A binder for this site on a bacterial SCP2 domain-containing protein has to cover a largely helical surface that mixes nonpolar side chains with charged glutamates and arginines. The effects described here were all computed from predicted structures of the interface, and none was measured.

Target: MTTRIESPADTPPEVYQYWHKRWCEILSEEHREGILEAGLPGLSFTERVPDAPDGKGYFSYAFDAEGRLDFMEGEGRAVAEYASYEFGFRLLSDPNLDGAKHMEDGSFRIVSEPEHWARLMSLMPILRETCHRTIEEAEKKFDLELPKYW

Starting binder: MKKKKLFNRKVKLFGLLVYLARNQRNPSSGGPDLIPVFMNKMMYGEADYEEMLKYLKDKKENEMKDASKEDLELIDEAIEIAEEIIEIEKE

Folding the sequences together gives this model.
Amino acid sequence: MTTRIESPADTPPEVYQYWHKRWCEILSEEHREGILEAGLPGLSFTERVPDAPDGKGYFSYAFDAEGRLDFMEGEGRAVAEYASYEFGFRLLSDPNLDGAKHMEDGSFRIVSEPEHWARLMSLMPILRETCHRTIEEAEKKFDLELPKYW
Amino acid sequence: MKKKKLFNRKVKLFGLLVYLARNQRNPSSGGPDLIPVFMNKMMYGEADYEEMLKYLKDKKENEMKDASKEDLELIDEAIEIAEEIIEIEKE
């Protein structure tokens, strides 16, 4: 019987680390040209999420000079705040989510470097499809069911 | 080329809208604030820049008479960039 995770925030930390890492790897290997065209090399990001599965309350990632994406320690320059990890996950993965309402009510807030966020979000279709793919890979690798909003 | 210039102008406009949304609107002003709606549409490539331009001009004329110099500069630049985007997209 396959274990079912009901909330994204309840994802086991090792599964969370796996799918986030795979997401970065696939983007770096398969979507480098889009990353370069968006002007993302050298930029760094932090998403503040109070209920992150690893208990840290945030996660950060950066594009190196070659456009390779990976997690980083500490805070990046471009910071955004989300009301919850579930909301951040839904914003990334759910094509039917009304993002404008959540920006209006403060569930999602760009804290710094809004132009950097605009560059990243220009790749949203790629970011989303890669998320869907890595969630499915994580489900197979760990023999569990993760929440899906697609 | 024109595609890169257009992309960079849209990036700049989005940044200005974020700052305008922070500095300007709160629920006490009465009418709905459409800046978050335009920001969201920009994120998904669905923004109507003609509609946005009309909104920004109306906001400046009717809601910002007593705004700070900084806020007036932000909205003036946003208007200018929206006009540039519209012009580039006509080509």

Two binder helices formed the interface. Each candidate was made from, and compared with, the current lead, initially the starting binder.

The first candidate was Lys12His/Pro36Phe/Met39Arg/Asn40Gly. Lys12 had formed a salt bridge with target Glu115, Pro36 had touched target Glu104, Met39 had met Met103, and Asn40 had covered Gly99, Ala100 and Met103. It scored far below the current lead. No reliable placement emerged, so the cause could not be traced.

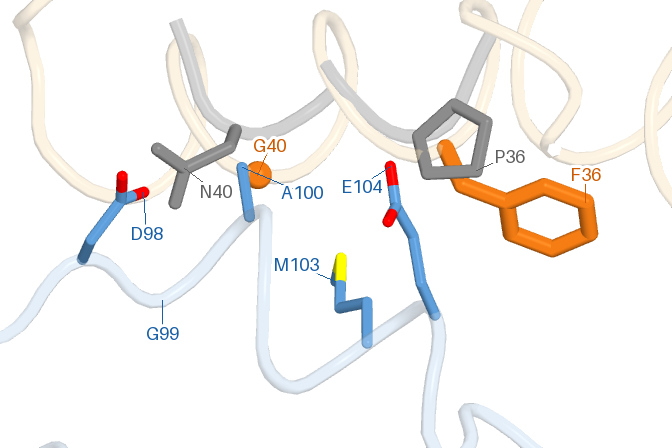
Asn40Gly and Pro36Phe near target Gly99, Ala100, Met103 and Glu104, with old side chains gray, new ones orange and target residues blue. The close-ups each come from a single predicted structure, whose polar contacts are dashed; the text goes by what most predictions agree on, which may be fewer bonds.

Ala21His replaced a first-helix residue that had no consistent target contact. Predicted binding was improved, and this became the current lead. His21 hydrogen-bonded to the backbone of target Met103, probably because its longer, polar side chain reached where a methyl group could not.

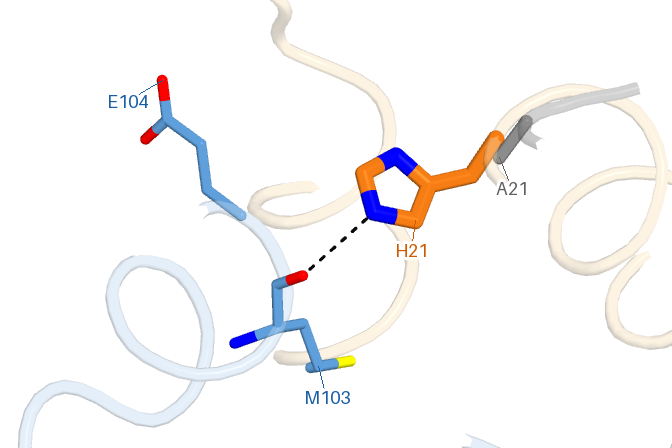
Ala21His beside target Met103 and Glu104.

Asn8Gln/Val11Thr/Met39Ala altered a hydrogen-bond partner of target Arg119, a valine against target Glu115, Ala118 and Arg119, and a contact with Met103. The candidate was predicted to bind far worse. Gln8 disengaged, Thr11 retained only Glu115, and binder Tyr44 lost its hydrogen bond to target Arg128. These losses apparently outweighed contacts gained elsewhere, although Ala39 still touched Met103.

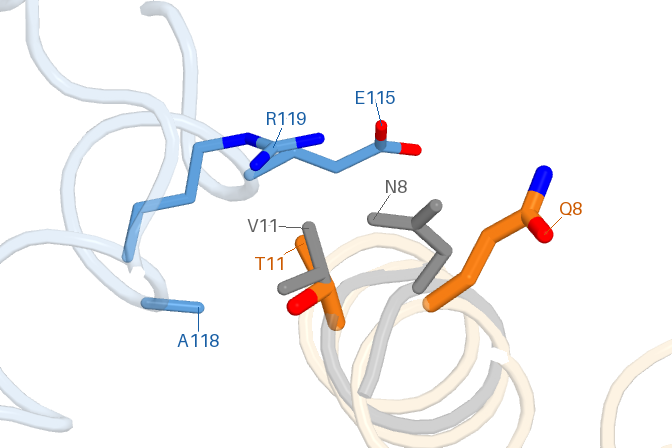
Val11Thr and Asn8Gln near target Glu115, Ala118 and Arg119.

Gly15Ala added a methyl group where the binder had only grazed target Pro114 and Glu115. Predicted binding was essentially unchanged, and glycine was retained. Ala15 rested against both residues, suggesting room for a methyl but little benefit.

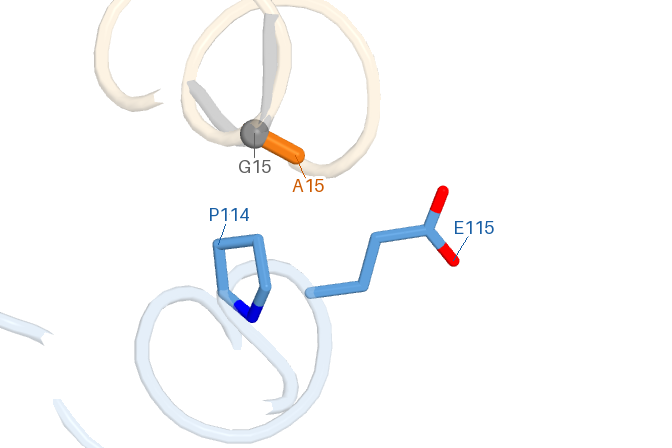
Gly15Ala beside target Pro114 and Glu115.

Lys12His/Gly15Leu/His21Lys/Met43Phe changed that glycine along with the residues contacting target Glu115, the Met103 backbone and Met121. It was computed to be highly unfavorable. The binder could not be placed with confidence. Losing the salt bridge or adding bulk may have contributed, but neither was isolated.

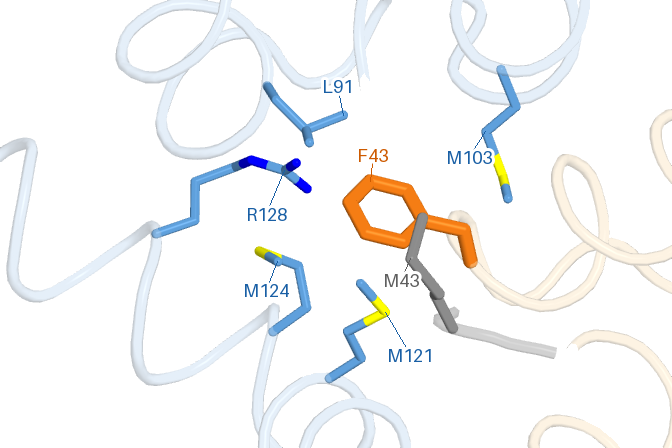
Met43Phe near target Leu91, Met103, Met121, Met124 and Arg128.

Phe14Val shortened a first-helix side chain lying against target Ile110 and Ala118. The result was expected to be a weaker binder. Val14 kept only Ala118, and binder Val11, Pro36 and Asn40 also lost contacts, though Met43 gained target Met124. The ring probably filled nonpolar space that valine could not span.

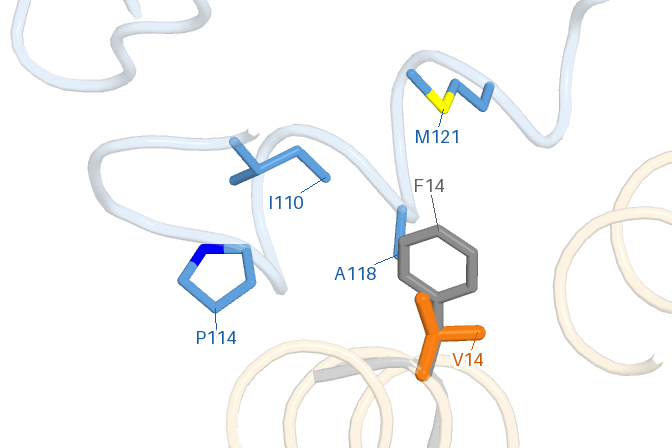
Phe14Val near target Ile110, Pro114, Ala118 and Met121.

Phe14Gly/Val18Gln/Pro36Leu changed the same phenylalanine, a valine against target Ile110 and Pro114, and a proline against target Ala100 and Glu104. Predicted binding was greatly reduced. The binder shifted to another pose, with Gln18 hydrogen-bonded to the backbone of target Gly39 and Pro41. Stripping nonpolar surface from the first helix plausibly undermined the original arrangement.

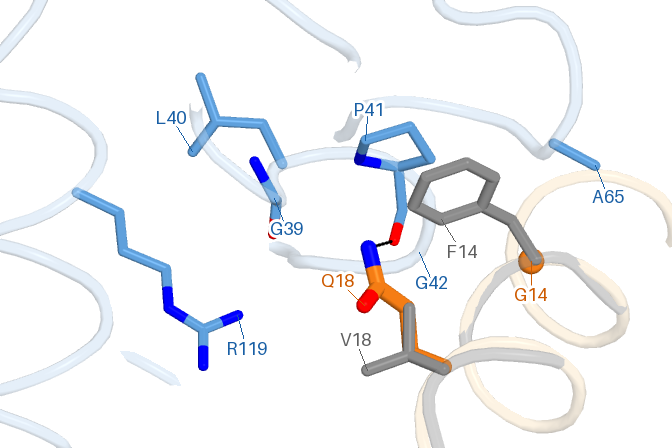
Val18Gln and Phe14Gly near target Gly39, Pro41, Gly42 and Ala65, with the old binder overlaid on the new pose.

In Asn8Glu/Gly31Lys/Phe38Tyr/Asn40Phe, Asn8 had hydrogen-bonded to target Arg119 and Asn40 had touched target Gly99, Ala100 and Met103; the other residues had no lasting contact. The candidate scored above the current lead and replaced it. Glu8 formed a salt bridge with Arg119, while Phe40 kept the asparagine's partners and added target Leu91 and Phe108. Lys31 and Tyr38 stayed off the target. Charge pairing and nonpolar burial probably explained the gain, though their shares were unresolved.

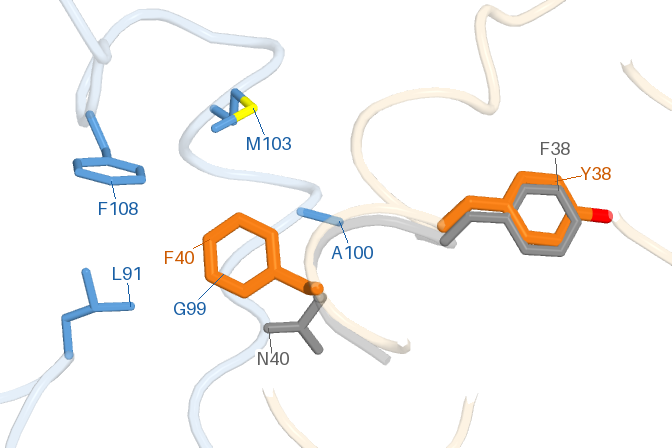
Asn40Phe and Phe38Tyr with target Leu91, Gly99, Ala100, Met103 and Phe108.

Met43Leu exchanged a second-helix residue lying against target Met121. It scored about level with the current lead and was not kept. Leu43 preserved that contact, while binder Tyr44 lost target Met124. Either nonpolar side chain seemed adequate.

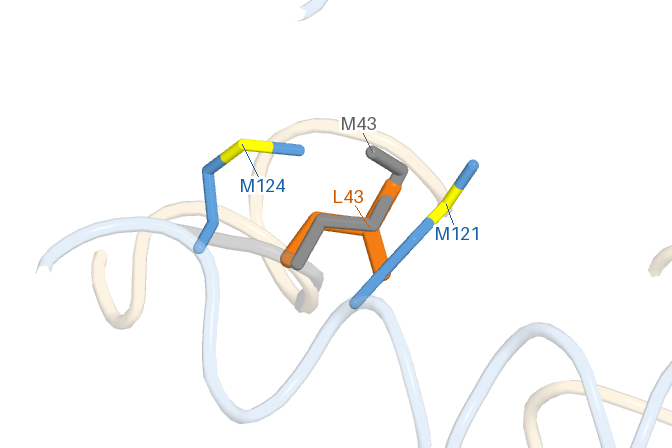
Met43Leu beside target Met121 and Met124.

His21Tyr replaced a histidine that by now only brushed target Met103. The change was computed to be neutral, so histidine stayed. Tyr21 lay against Met103 and hydrogen-bonded to its backbone; these contacts did not explain the absence of a gain.

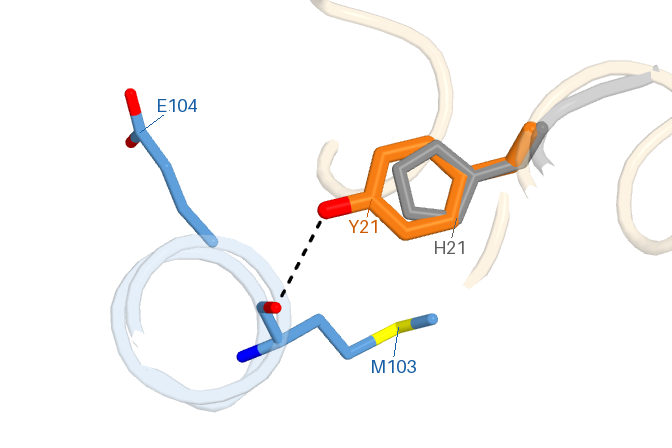
His21Tyr beside target Met103 and Glu104.

Glu8Arg/Lys12Glu/Met39Gln/Phe40His reversed the charges paired with target Arg119 and Glu115 and altered the nonpolar residues around target Met103. This candidate was expected to be a much weaker binder. Both salt bridges vanished, Gln39 scarcely reached Met103, and His40 gave up Leu91, Met103 and Phe108 while hydrogen-bonding to the Ala100 backbone. Like-charge repulsion and poorer burial were both plausible causes.

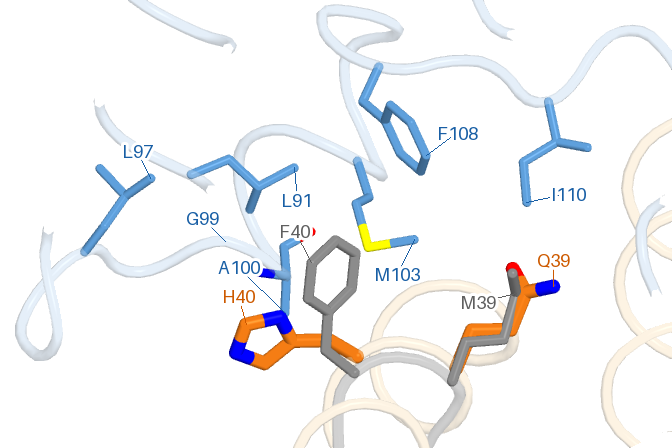
Phe40His and Met39Gln near target Leu91, Ala100, Met103 and Phe108.

Phe7Asp/Val11His/Phe40Ser changed Phe7, which covered target Ala38, Arg119 and Ser122, together with Val11 beside target Ala118 and Phe40 in the Leu91 and Phe108 patch. It scored far below the current lead. Asp7 made no consistent contact, Ser40 only skimmed Ala100, and binder Glu8 lost its salt bridge, although His11 still met Ala118 and Arg119. Removing both aromatic rings likely left much nonpolar surface uncovered.

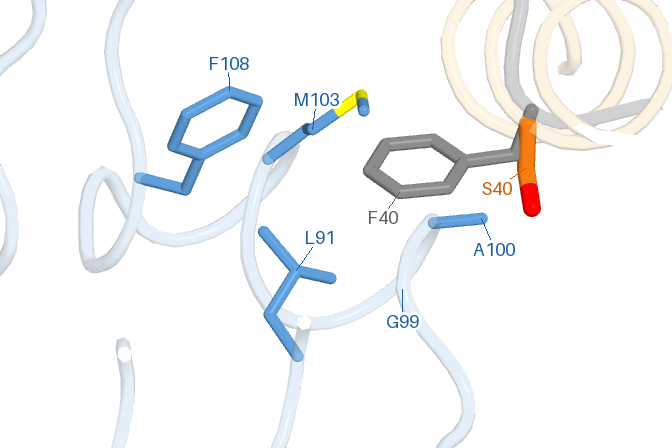
Phe40Ser near target Leu91, Ala100, Met103 and Phe108.

Val18Thr introduced a hydroxyl where valine touched target Ile110 and Pro114. Predicted binding was about the same, and valine remained. Thr18 kept both contacts, probably because it has a similar branched shape.

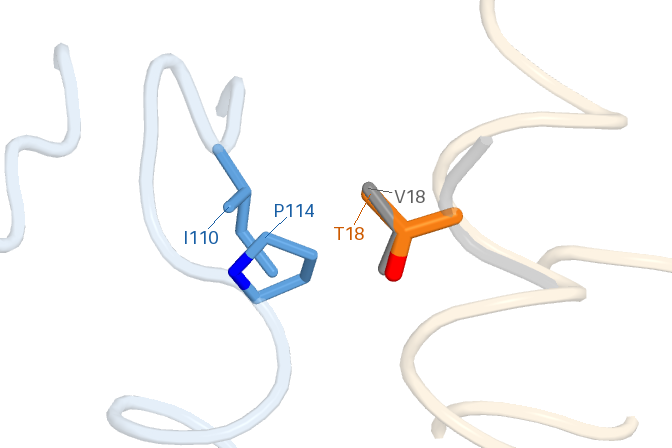
Val18Thr beside target Ile110 and Pro114.

Arg22Asn/Asp33Ser/Met43Ser changed an arginine hydrogen-bonded to the backbone of target Val111, a loop aspartate grazing target Glu104, and the methionine against Met121. The candidate was predicted to bind better and became the current lead. Asn22 bonded to the Ile110 backbone instead, Ser33 still grazed Glu104, and Ser43 still touched Met121. Binder Phe14 and Phe40 now also reached Met121, and His21 regained its backbone hydrogen bond. Smaller side chains may have allowed a closer fit, but no change was tested alone.

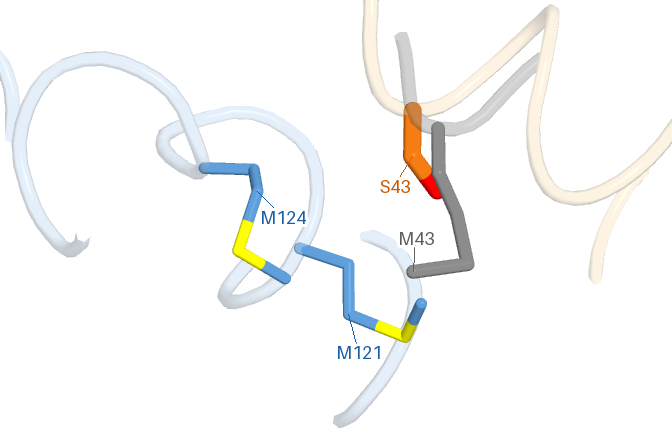
Met43Ser beside target Met121 and Met124.

Phe7Met/Phe14Pro/Val37Ile replaced the ring over target Ala38, Arg119 and Ser122, the ring over Ile110, Ala118 and Met121, and a valine touching Ala100. Predicted binding fell sharply. Met7 kept only Ala38 and Pro14 only Ala118, while Ile37 still met Ala100. Lost aromatic coverage was a likely cause, and proline may also have distorted the helix.

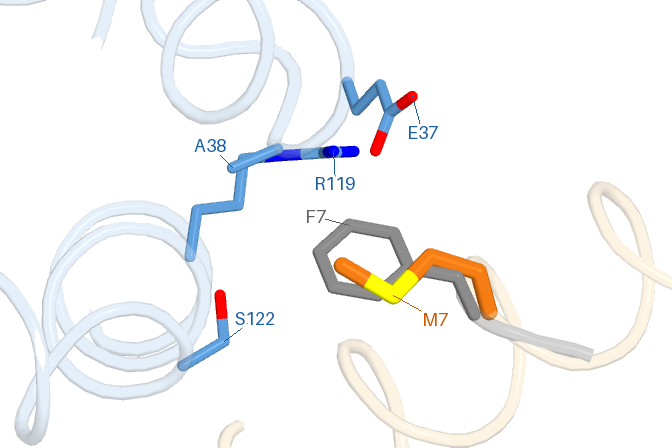
Phe7Met near target Glu37, Ala38, Arg119 and Ser122.

Lys3Gly/Pro36Ala/Phe40Gln changed a lysine at the fringe of target Glu37, a proline against target Ala100 and Met103, and the broadly engaged Phe40. It was computed to be unfavorable. Gly3 lost contact and Ala36 kept its partners. Gln40 hydrogen-bonded to the Ala100 backbone but touched only Gly99 and Ala100, and binder Phe14 and Ser43 lost target Met121. As with histidine, a hydrogen bond apparently could not replace nonpolar burial.

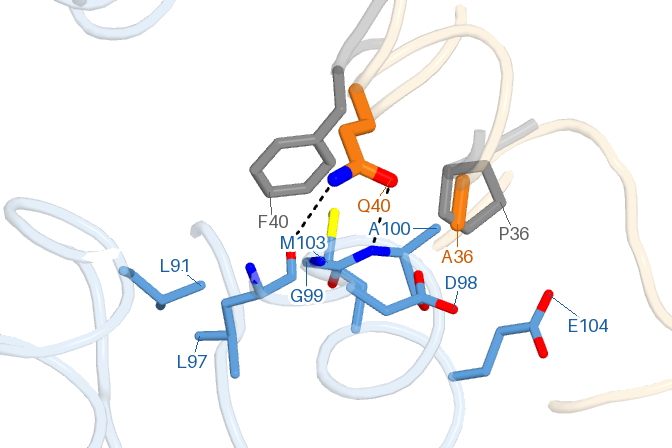
Phe40Gln and Pro36Ala near target Leu91, Gly99, Ala100 and Met103.

The best design carried Asn8Glu/Ala21His/Arg22Asn/Gly31Lys/Asp33Ser/Phe38Tyr/Asn40Phe/Met43Ser. It scored far above the starting binder, with a confidently predicted interface.

Final binder: MKKKKLFERKVKLFGLLVYLHNNQRNPSSGKPSLIPVYMFKMSYGEADYEEMLKYLKDKKENEMKDASKEDLELIDEAIEIAEEIIEIEKE

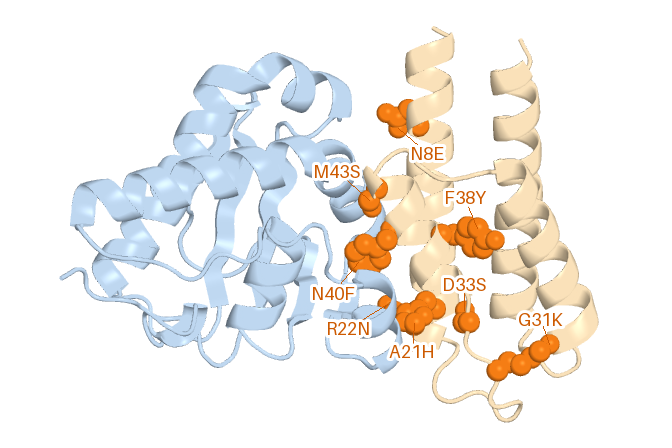
The final complex, with the target pale blue, the binder pale orange and side chains differing from the start as orange spheres.

The predictions favored large nonpolar rings at binder positions 7, 14 and 40: Phe7 over target Ala38, Arg119 and Ser122, Phe14 over Ile110, Ala118 and Met121, and Phe40 against Leu91, Met103 and Phe108. Of these, only Phe14 was tested alone. Around them, the preferred design paired binder Glu8 with target Arg119 and Lys12 with Glu115, and kept nonpolar Val11 and Met39. Position 21 suited histidine or tyrosine, able to hydrogen-bond to the target Met103 backbone, while Asn22 and Tyr44 bonded to the target Ile110 backbone and Arg128. Position 15 accepted glycine or alanine, 18 valine or threonine, and 43 methionine, leucine or, alongside other changes, serine. The predictions argued against shrinking Phe14 and, on evidence from combined changes, against reversing the paired charges, placing polar residues at 7 or 40, or introducing proline into the first helix.